# Editing a nanobody against a head decoration protein

The starting design is a 126-residue nanobody that rests all three of its binding loops, CDR1 to CDR3, against a head decoration protein from Eubacteriales.

Target sequence: MSLNSSIKHYSDKLIYDSSHEIDAGVFTVTLPTESKAAGTVKRGQIIYFDTTKKEYVLKKGDDGVAAVIAAEDTSYAEDDTEVAVQSYISGTFRESECISDGKLEADDIDTLRIRNIYLK

Starting nanobody: EVQLVESGGGLVQAGDSLRLSCTASGRALSLGTVAWFRQAPGKEREFVSVIDWLTDKTDYADSVRGRFSISADSAKNTVYLQMNSLKPEDTAVYYCAVTFKLSPVLLLSREDFDHWGQGTQVTVSS

The two are predicted to dock like this:
Amino acid sequence: MSLNSSIKHYSDKLIYDSSHEIDAGVFTVTLPTESKAAGTVKRGQIIYFDTTKKEYVLKKGDDGVAAVIAAEDTSYAEDDTEVAVQSYISGTFRESECISDGKLEADDIDTLRIRNIYLK
Amino acid sequence: EVQLVESGGGLVQAGDSLRLSCTASGRALSLGTVAWFRQAPGKEREFVSVIDWLTDKTDYADSVRGRFSISADSAKNTVYLQMNSLKPEDTAVYYCAVTFKLSPVLLLSREDFDHWGQGTQVTVSS
Repeated sequence: MSLNSSIKHYSDKLIYDSSHEIDAGVFTVTLPTESKAAGTVKRGQIIYFDTTKKEYVLKKGDDGVAAVIAAEDTSYAEDDTEVAVQSYISGTFRESECISDGKLEADDIDTLRIRNIYLK
Repeated sequence: EVQLVESGGGLVQAGDSLRLSCTASGRALSLGTVAWFRQAPGKEREFVSVIDWLTDKTDYADSVRGRFSISADSAKNTVYLQMNSLKPEDTAVYYCAVTFKLSPVLLLSREDFDHWGQGTQVTVSS
């Protein structure tokens, strides 16, 4: 009796499939000014657009609409005020692999869908 | 689905003004980028003006800058193109278009837009 073992690929599973076009761009994300700490924008993080400040941000707040999904881990230093983040502008992604500011709300999912960002 | 209807075209004399309207049904334009393009006979459809309604950014083709202005009315789901100091060179069919895709830069190419109206004719006599 032989025992087969599979080598598992240890990669994130953010991309669900290629049923829709996957495209990306670079977005400048504004970092909080009151807590200047080094950090990382993680692959799969939902990036919001603050409709009052007119900035891409990591926290939805009162005025944020869902915009794009970070495509790569991007680190920033404690004195950075912004960071350039490669982000998906279209595609089909696993909702369970997304990182959001709190629970993804129905309106966030609908807004992403009309932008051709589908969560499954 | 989104449908776009342009109106406000017509025949005017050089120096006159016209205001074009683009009204949408099916989707709020306020989540998208709305543009005006125009096509004169025998020419390719060219960019005229754009508003990214989400970011409030606007832009204009050099040939119309200072004469045309784009604006929006969310209550009416309508985008306007105010065309002042019209010239015979402005004669064309004017099309409104929308996309809900985001881009880090303002979208100016006709290939960026996936929903189009049927157009309204503007004719400027000398």

Numbering is sequential along each chain, not by an antibody scheme. All structures and binding changes here are computational predictions, not observations.

The binder's R27, L31 and F100 gather around target I114, on a helix, with R27 near the like charge of target R113. Binder L102 touches target A67 and R115, while P104 covers target V26 and F27. In CDR2, L54 and T55 lean on target F49, and D56 forms a salt bridge with target K54.

Each step edits the baseline, the best design so far.

## Step 1: A28I + L102P

Binder A28, in CDR1, has no lasting target contact; L102, in CDR3, touches target A67 and R115. What do a bulkier side chain and a rigid ring do here?

Prediction: The variant is more likely to bind, by the model, and becomes the baseline. P102 meets target V68, I89 and R115, and binder L31 gains target T111, though L54 and F100 lose backbone hydrogen bonds. R27 leaves target R113's repelling charge. Proline may brace the loop, but I28, still out of contact, could also contribute.

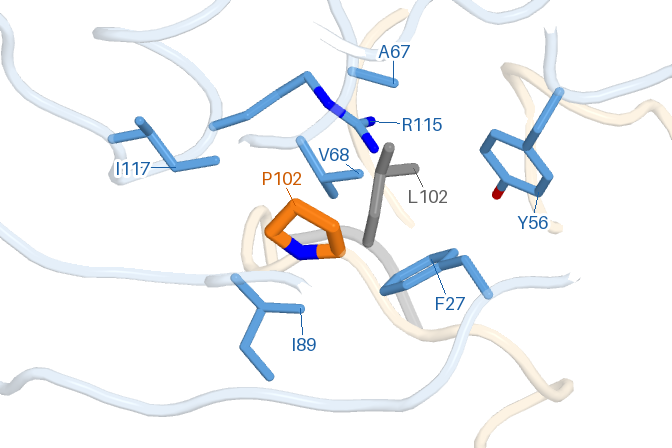
L102P near target V68, I89 and R115, with the old side chain gray, the new one orange and target residues blue. Only one of the repeated predictions is pictured each time, with dashes for its possible hydrogen bonds; the discussion ignores those that don't recur across predictions.

## Step 2: L31W + P104I

Binder L31 touches target T111 and I114, and its backbone hydrogen-bonds to R115. Binder P104 covers target V26 and F27. Is there room for larger hydrophobic residues?

Prediction: Binding becomes far less likely, and the model cannot place the nanobody reliably. Tryptophan may crowd the helix, or losing proline may loosen CDR3.

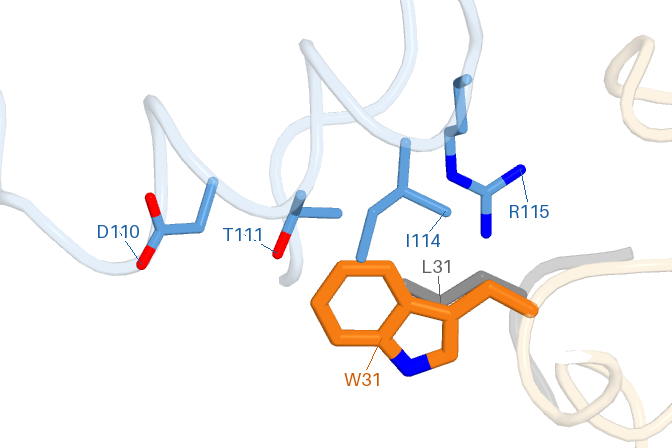
L31W beside target T111, I114 and R115.

## Step 3: R27L + P102E

Binder R27 only grazes target I114 and N116, while P102 sits against target V68, I89 and R115. What if the first loses a charge and the second gains one?

Prediction: The model finds this pair far less likely to bind, with no dependable placement. Glutamate could pair with target R115, but burying it beside valine and isoleucine may be costly. R27L could also be responsible.

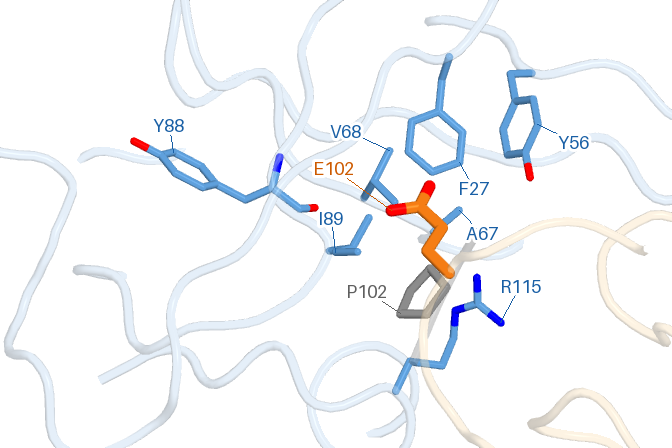
P102E near target V68, I89 and R115, with the variant laid onto the earlier design's pose.

## Step 4: L31M + P102Y

Binder L31 lies along the target helix at T111 and I114; P102 meets target V68, I89 and R115. How do flexible methionine and aromatic tyrosine compare?

Prediction: They leave the design far less likely to bind, by the model, and its position uncertain. Tyrosine may be too large, or methionine may fit less snugly than leucine.

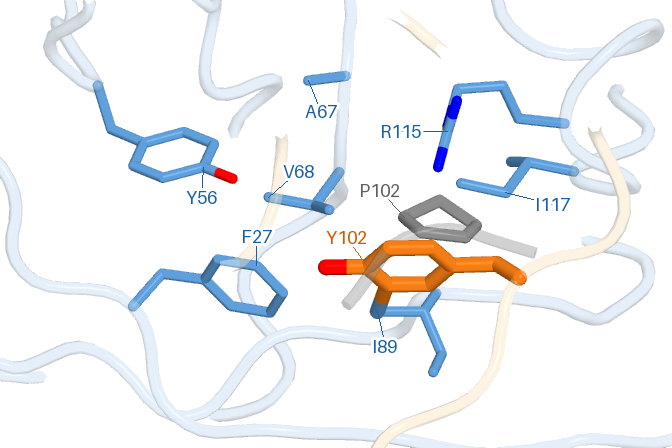
P102Y among target V68, I89 and R115.

## Step 5: F100L + P102Y

Binder F100 rests on target I114, and P102 on target V68, I89 and R115. What happens when CDR3 loses one aromatic ring and gains another?

Prediction: Modelled binding is far less likely, and no trustworthy complex emerges. Both tyrosine variants fare poorly, consistent with limited room at 102, but each carries a second edit.

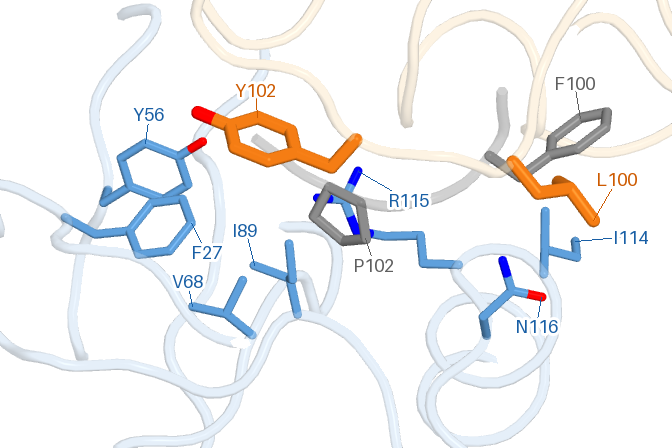
P102Y + F100L near target V68, I89, I114 and R115.

## Step 6: F100L

Binder F100 lays its ring against target I114. Can leucine, also hydrophobic, do that job?

Prediction: This edit alone makes the nanobody far less likely to bind, by the model, which settles on no clear arrangement. Leucine probably lacks the ring's reach and broad face. That could explain step 5 without involving tyrosine.

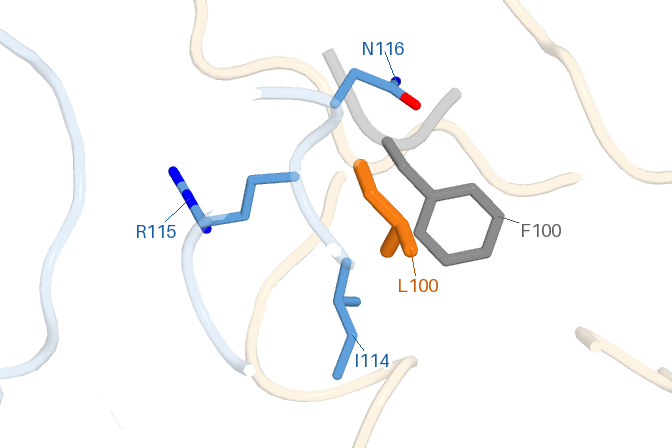
F100L beside target I114, R115 and N116.

## Step 7: R27L + F100L

Binder R27 brushes target I114 and N116, and F100 presses on I114. What do two leucines offer that isoleucine?

Prediction: By the model, binding is far less likely, and the pose remains unresolved. R27L does not rescue F100L, and its own effect cannot be read here.

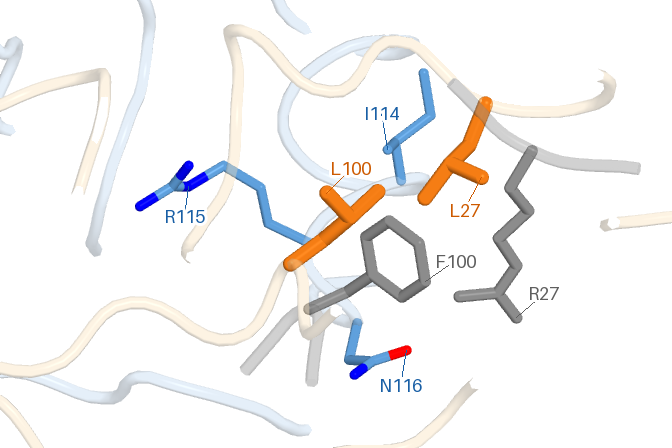
F100L + R27L around target I114, R115 and N116.

## Step 8: R27S + L54I

Binder R27 skims target I114 and N116; L54, in CDR2, nestles against target F49 and V65. How do a short polar residue and a leucine isomer fare?

Prediction: The pair is far less likely to bind in the model, which gives no reliable docking. Serine lacks arginine's reach, and isoleucine branches closer to the backbone than leucine; either change might spoil the fit.

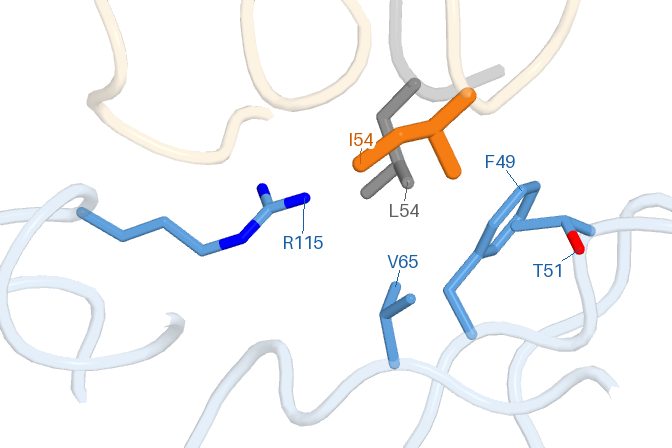
L54I near target F49, T51 and V65.

## Step 9: G32A + E111S

Neither binder G32, in CDR1, nor binder E111, in CDR3, keeps a contact with the target. Does adding a methyl group and removing a charge matter?

Prediction: The model rates this design more likely to bind, making it the baseline. Neither new residue holds a target contact, but binder R27 now hydrogen-bonds to the backbone of target I114, and L31 adds packing against target R115. Alanine may steady CDR1, though the edits cannot be separated.

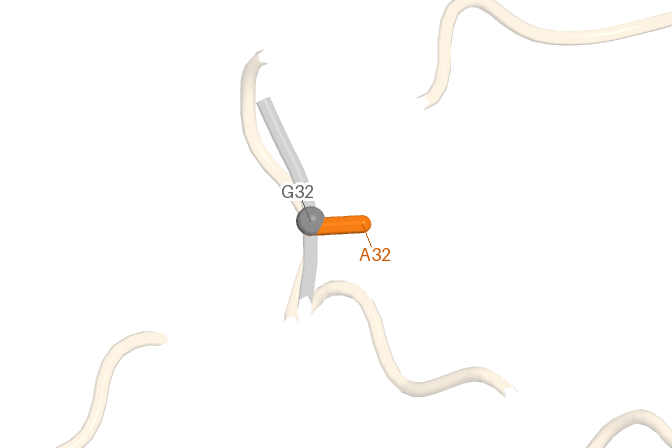
G32A, with no target residue close enough to draw.

## Step 10: R27Y + L107A

Binder R27 hydrogen-bonds to target N116 and the I114 backbone. Binder L107, in CDR3, has no regular target contact. What follows from tyrosine at one and alanine at the other?

Prediction: Computed binding is far less likely, with no convincing pose. Tyrosine may not reproduce arginine's hydrogen bonds, or L107 may support the loop's shape.

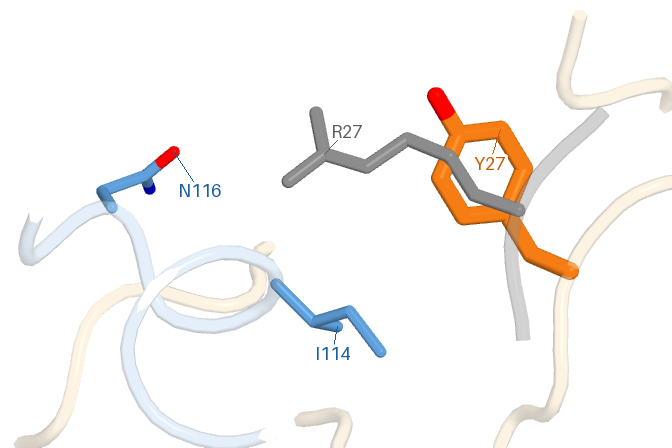
R27Y beside target I114 and N116.

## Step 11: R27L + T55F

Binder R27 bonds to target I114 and N116, while T55 touches target F49. Is trading those hydrogen bonds for more hydrophobic surface worthwhile?

Prediction: This variant is far less likely to bind, by the model, and its orientation is uncertain. Leucine's side chain cannot hydrogen-bond, and phenylalanine may crowd target F49.

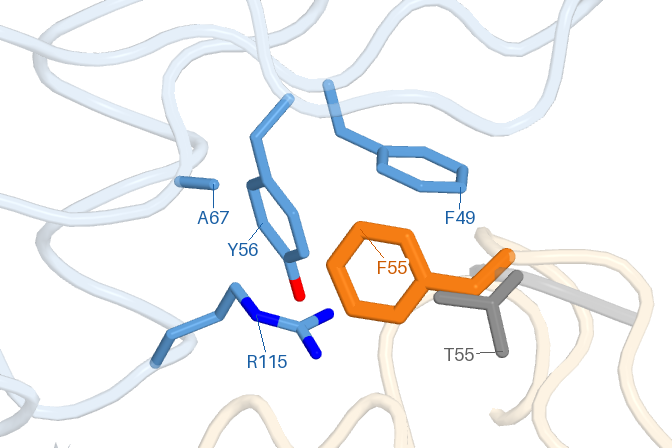
T55F near target F49, Y56, A67 and R115.

## Step 12: F100H + P102G

Binder F100 now only grazes target I114, R115 and N116; P102 still meets target V68, I89 and R115. How do a smaller, polar ring and a flexible glycine do?

Prediction: The model makes binding far less likely and finds no firm placement. Histidine offers less hydrophobic surface, while glycine gives up proline's packing and rigidity. Either could matter.

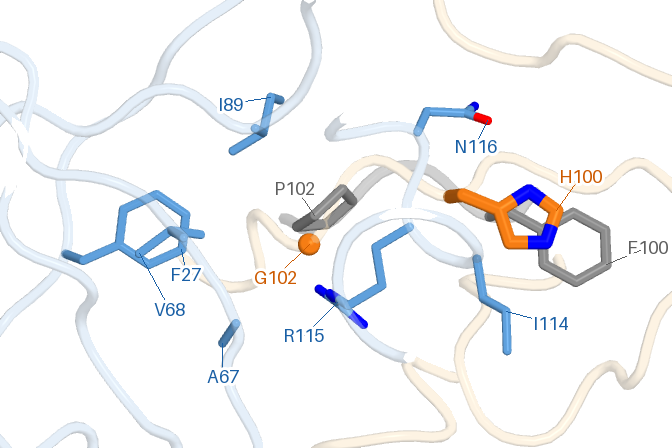
P102G + F100H near target V68, I89, I114 and R115.

## Step 13: F100W

Binder F100 makes only glancing contact with target I114, R115 and N116. What does a larger ring system do?

Prediction: With tryptophan the design is more likely to bind, by the model, and becomes the baseline. W100 settles against target I114, binder I28 joins it there, and binder K101 reaches target D23. This edit stands alone, so it earns the credit; the broader ring probably fills space that phenylalanine leaves open.

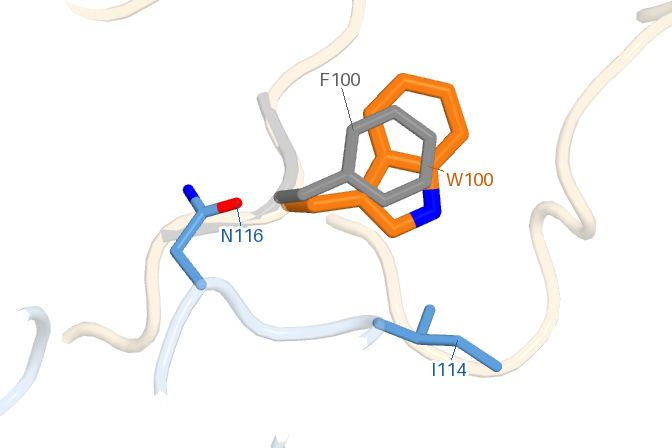
F100W beside target I114 and N116.

## Step 14: L108R + R110P

Binder L108 and R110, both in CDR3, make no sustained target contact. What comes of moving a positive charge and adding a proline?

Prediction: Modelled binding becomes more likely, and both edits join the baseline. Neither new residue holds onto the target. Binder K101 gains a salt bridge with target E21, while binder D56 loses its bridge to target K54. The loop may be reshaped, but this exchange does not clearly explain the gain.

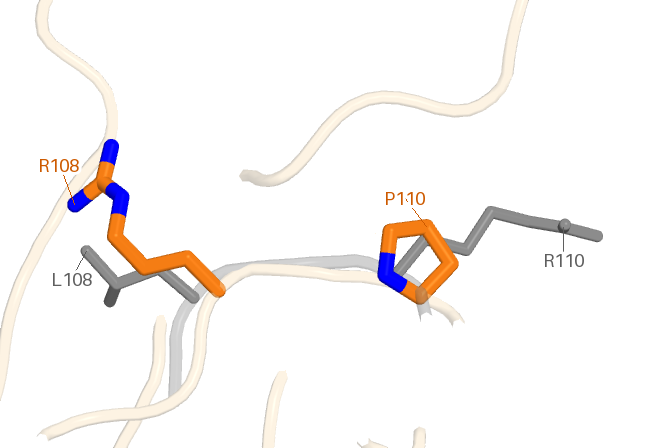
L108R + R110P, with no target residue near enough to draw.

## Step 15: W100Y + P102L

Binder W100 rests against target I114, and P102 against target V68, I89 and R115. How does tyrosine work alongside the original leucine?

Prediction: The result is far less likely to bind, by the model, although it still adopts a pose. Y100 touches target I114 and bonds through its backbone to R115; L102 meets target F27, A67 and R115. Binder L54 and D56 regain their bonds to target K54, but R27 loses both hydrogen bonds and L31 loses target T111. The binder seems to slip back toward its starting arrangement, and neither edit can be blamed alone.

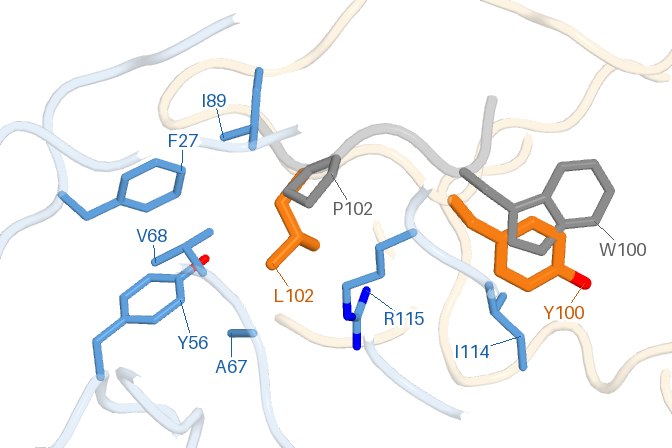
P102L + W100Y near target F27, A67, I114 and R115.

## What this target wants

The best design comes from step 14 and carries A28I + G32A + F100W + L102P + L108R + R110P + E111S. By the model, it is far more likely to bind than the start, and its interface is predicted with confidence.

Final nanobody: EVQLVESGGGLVQAGDSLRLSCTASGRILSLATVAWFRQAPGKEREFVSVIDWLTDKTDYADSVRGRFSISADSAKNTVYLQMNSLKPEDTAVYYCAVTWKPSPVLLRSPSDFDHWGQGTQVTVSS

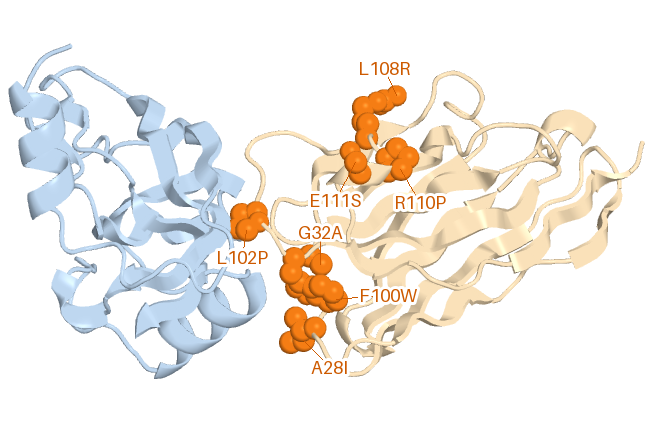
The final complex, with the target pale blue, the binder pale orange and side chains that differ from the start as orange spheres.

At the target helix around I114 and R115, the predictions favor a large aromatic at binder position 100, the best-isolated lesson: tryptophan beats phenylalanine, and leucine does far worse. They also favor keeping leucine at 31 for packing and arginine at 27 for hydrogen bonds to target N116 and the I114 backbone, though neither is edited alone.

On the target's strands, they favor compact, rigid prolines at binder 102, against target V68 and I89, and at 104, against V26 and F27. Binder L54 and T55 cover target F49. Binder K101 supplies a positive charge for target E21 and D23, whereas the salt bridge to target K54 appears dispensable.

The predictions argue against shrinking position 100 and, less firmly because the edits come in pairs, against replacing binder R27, L31, L54, T55, P102 or P104. Loop residues outside the interface are worth varying, since they may shape how the contacting ones sit.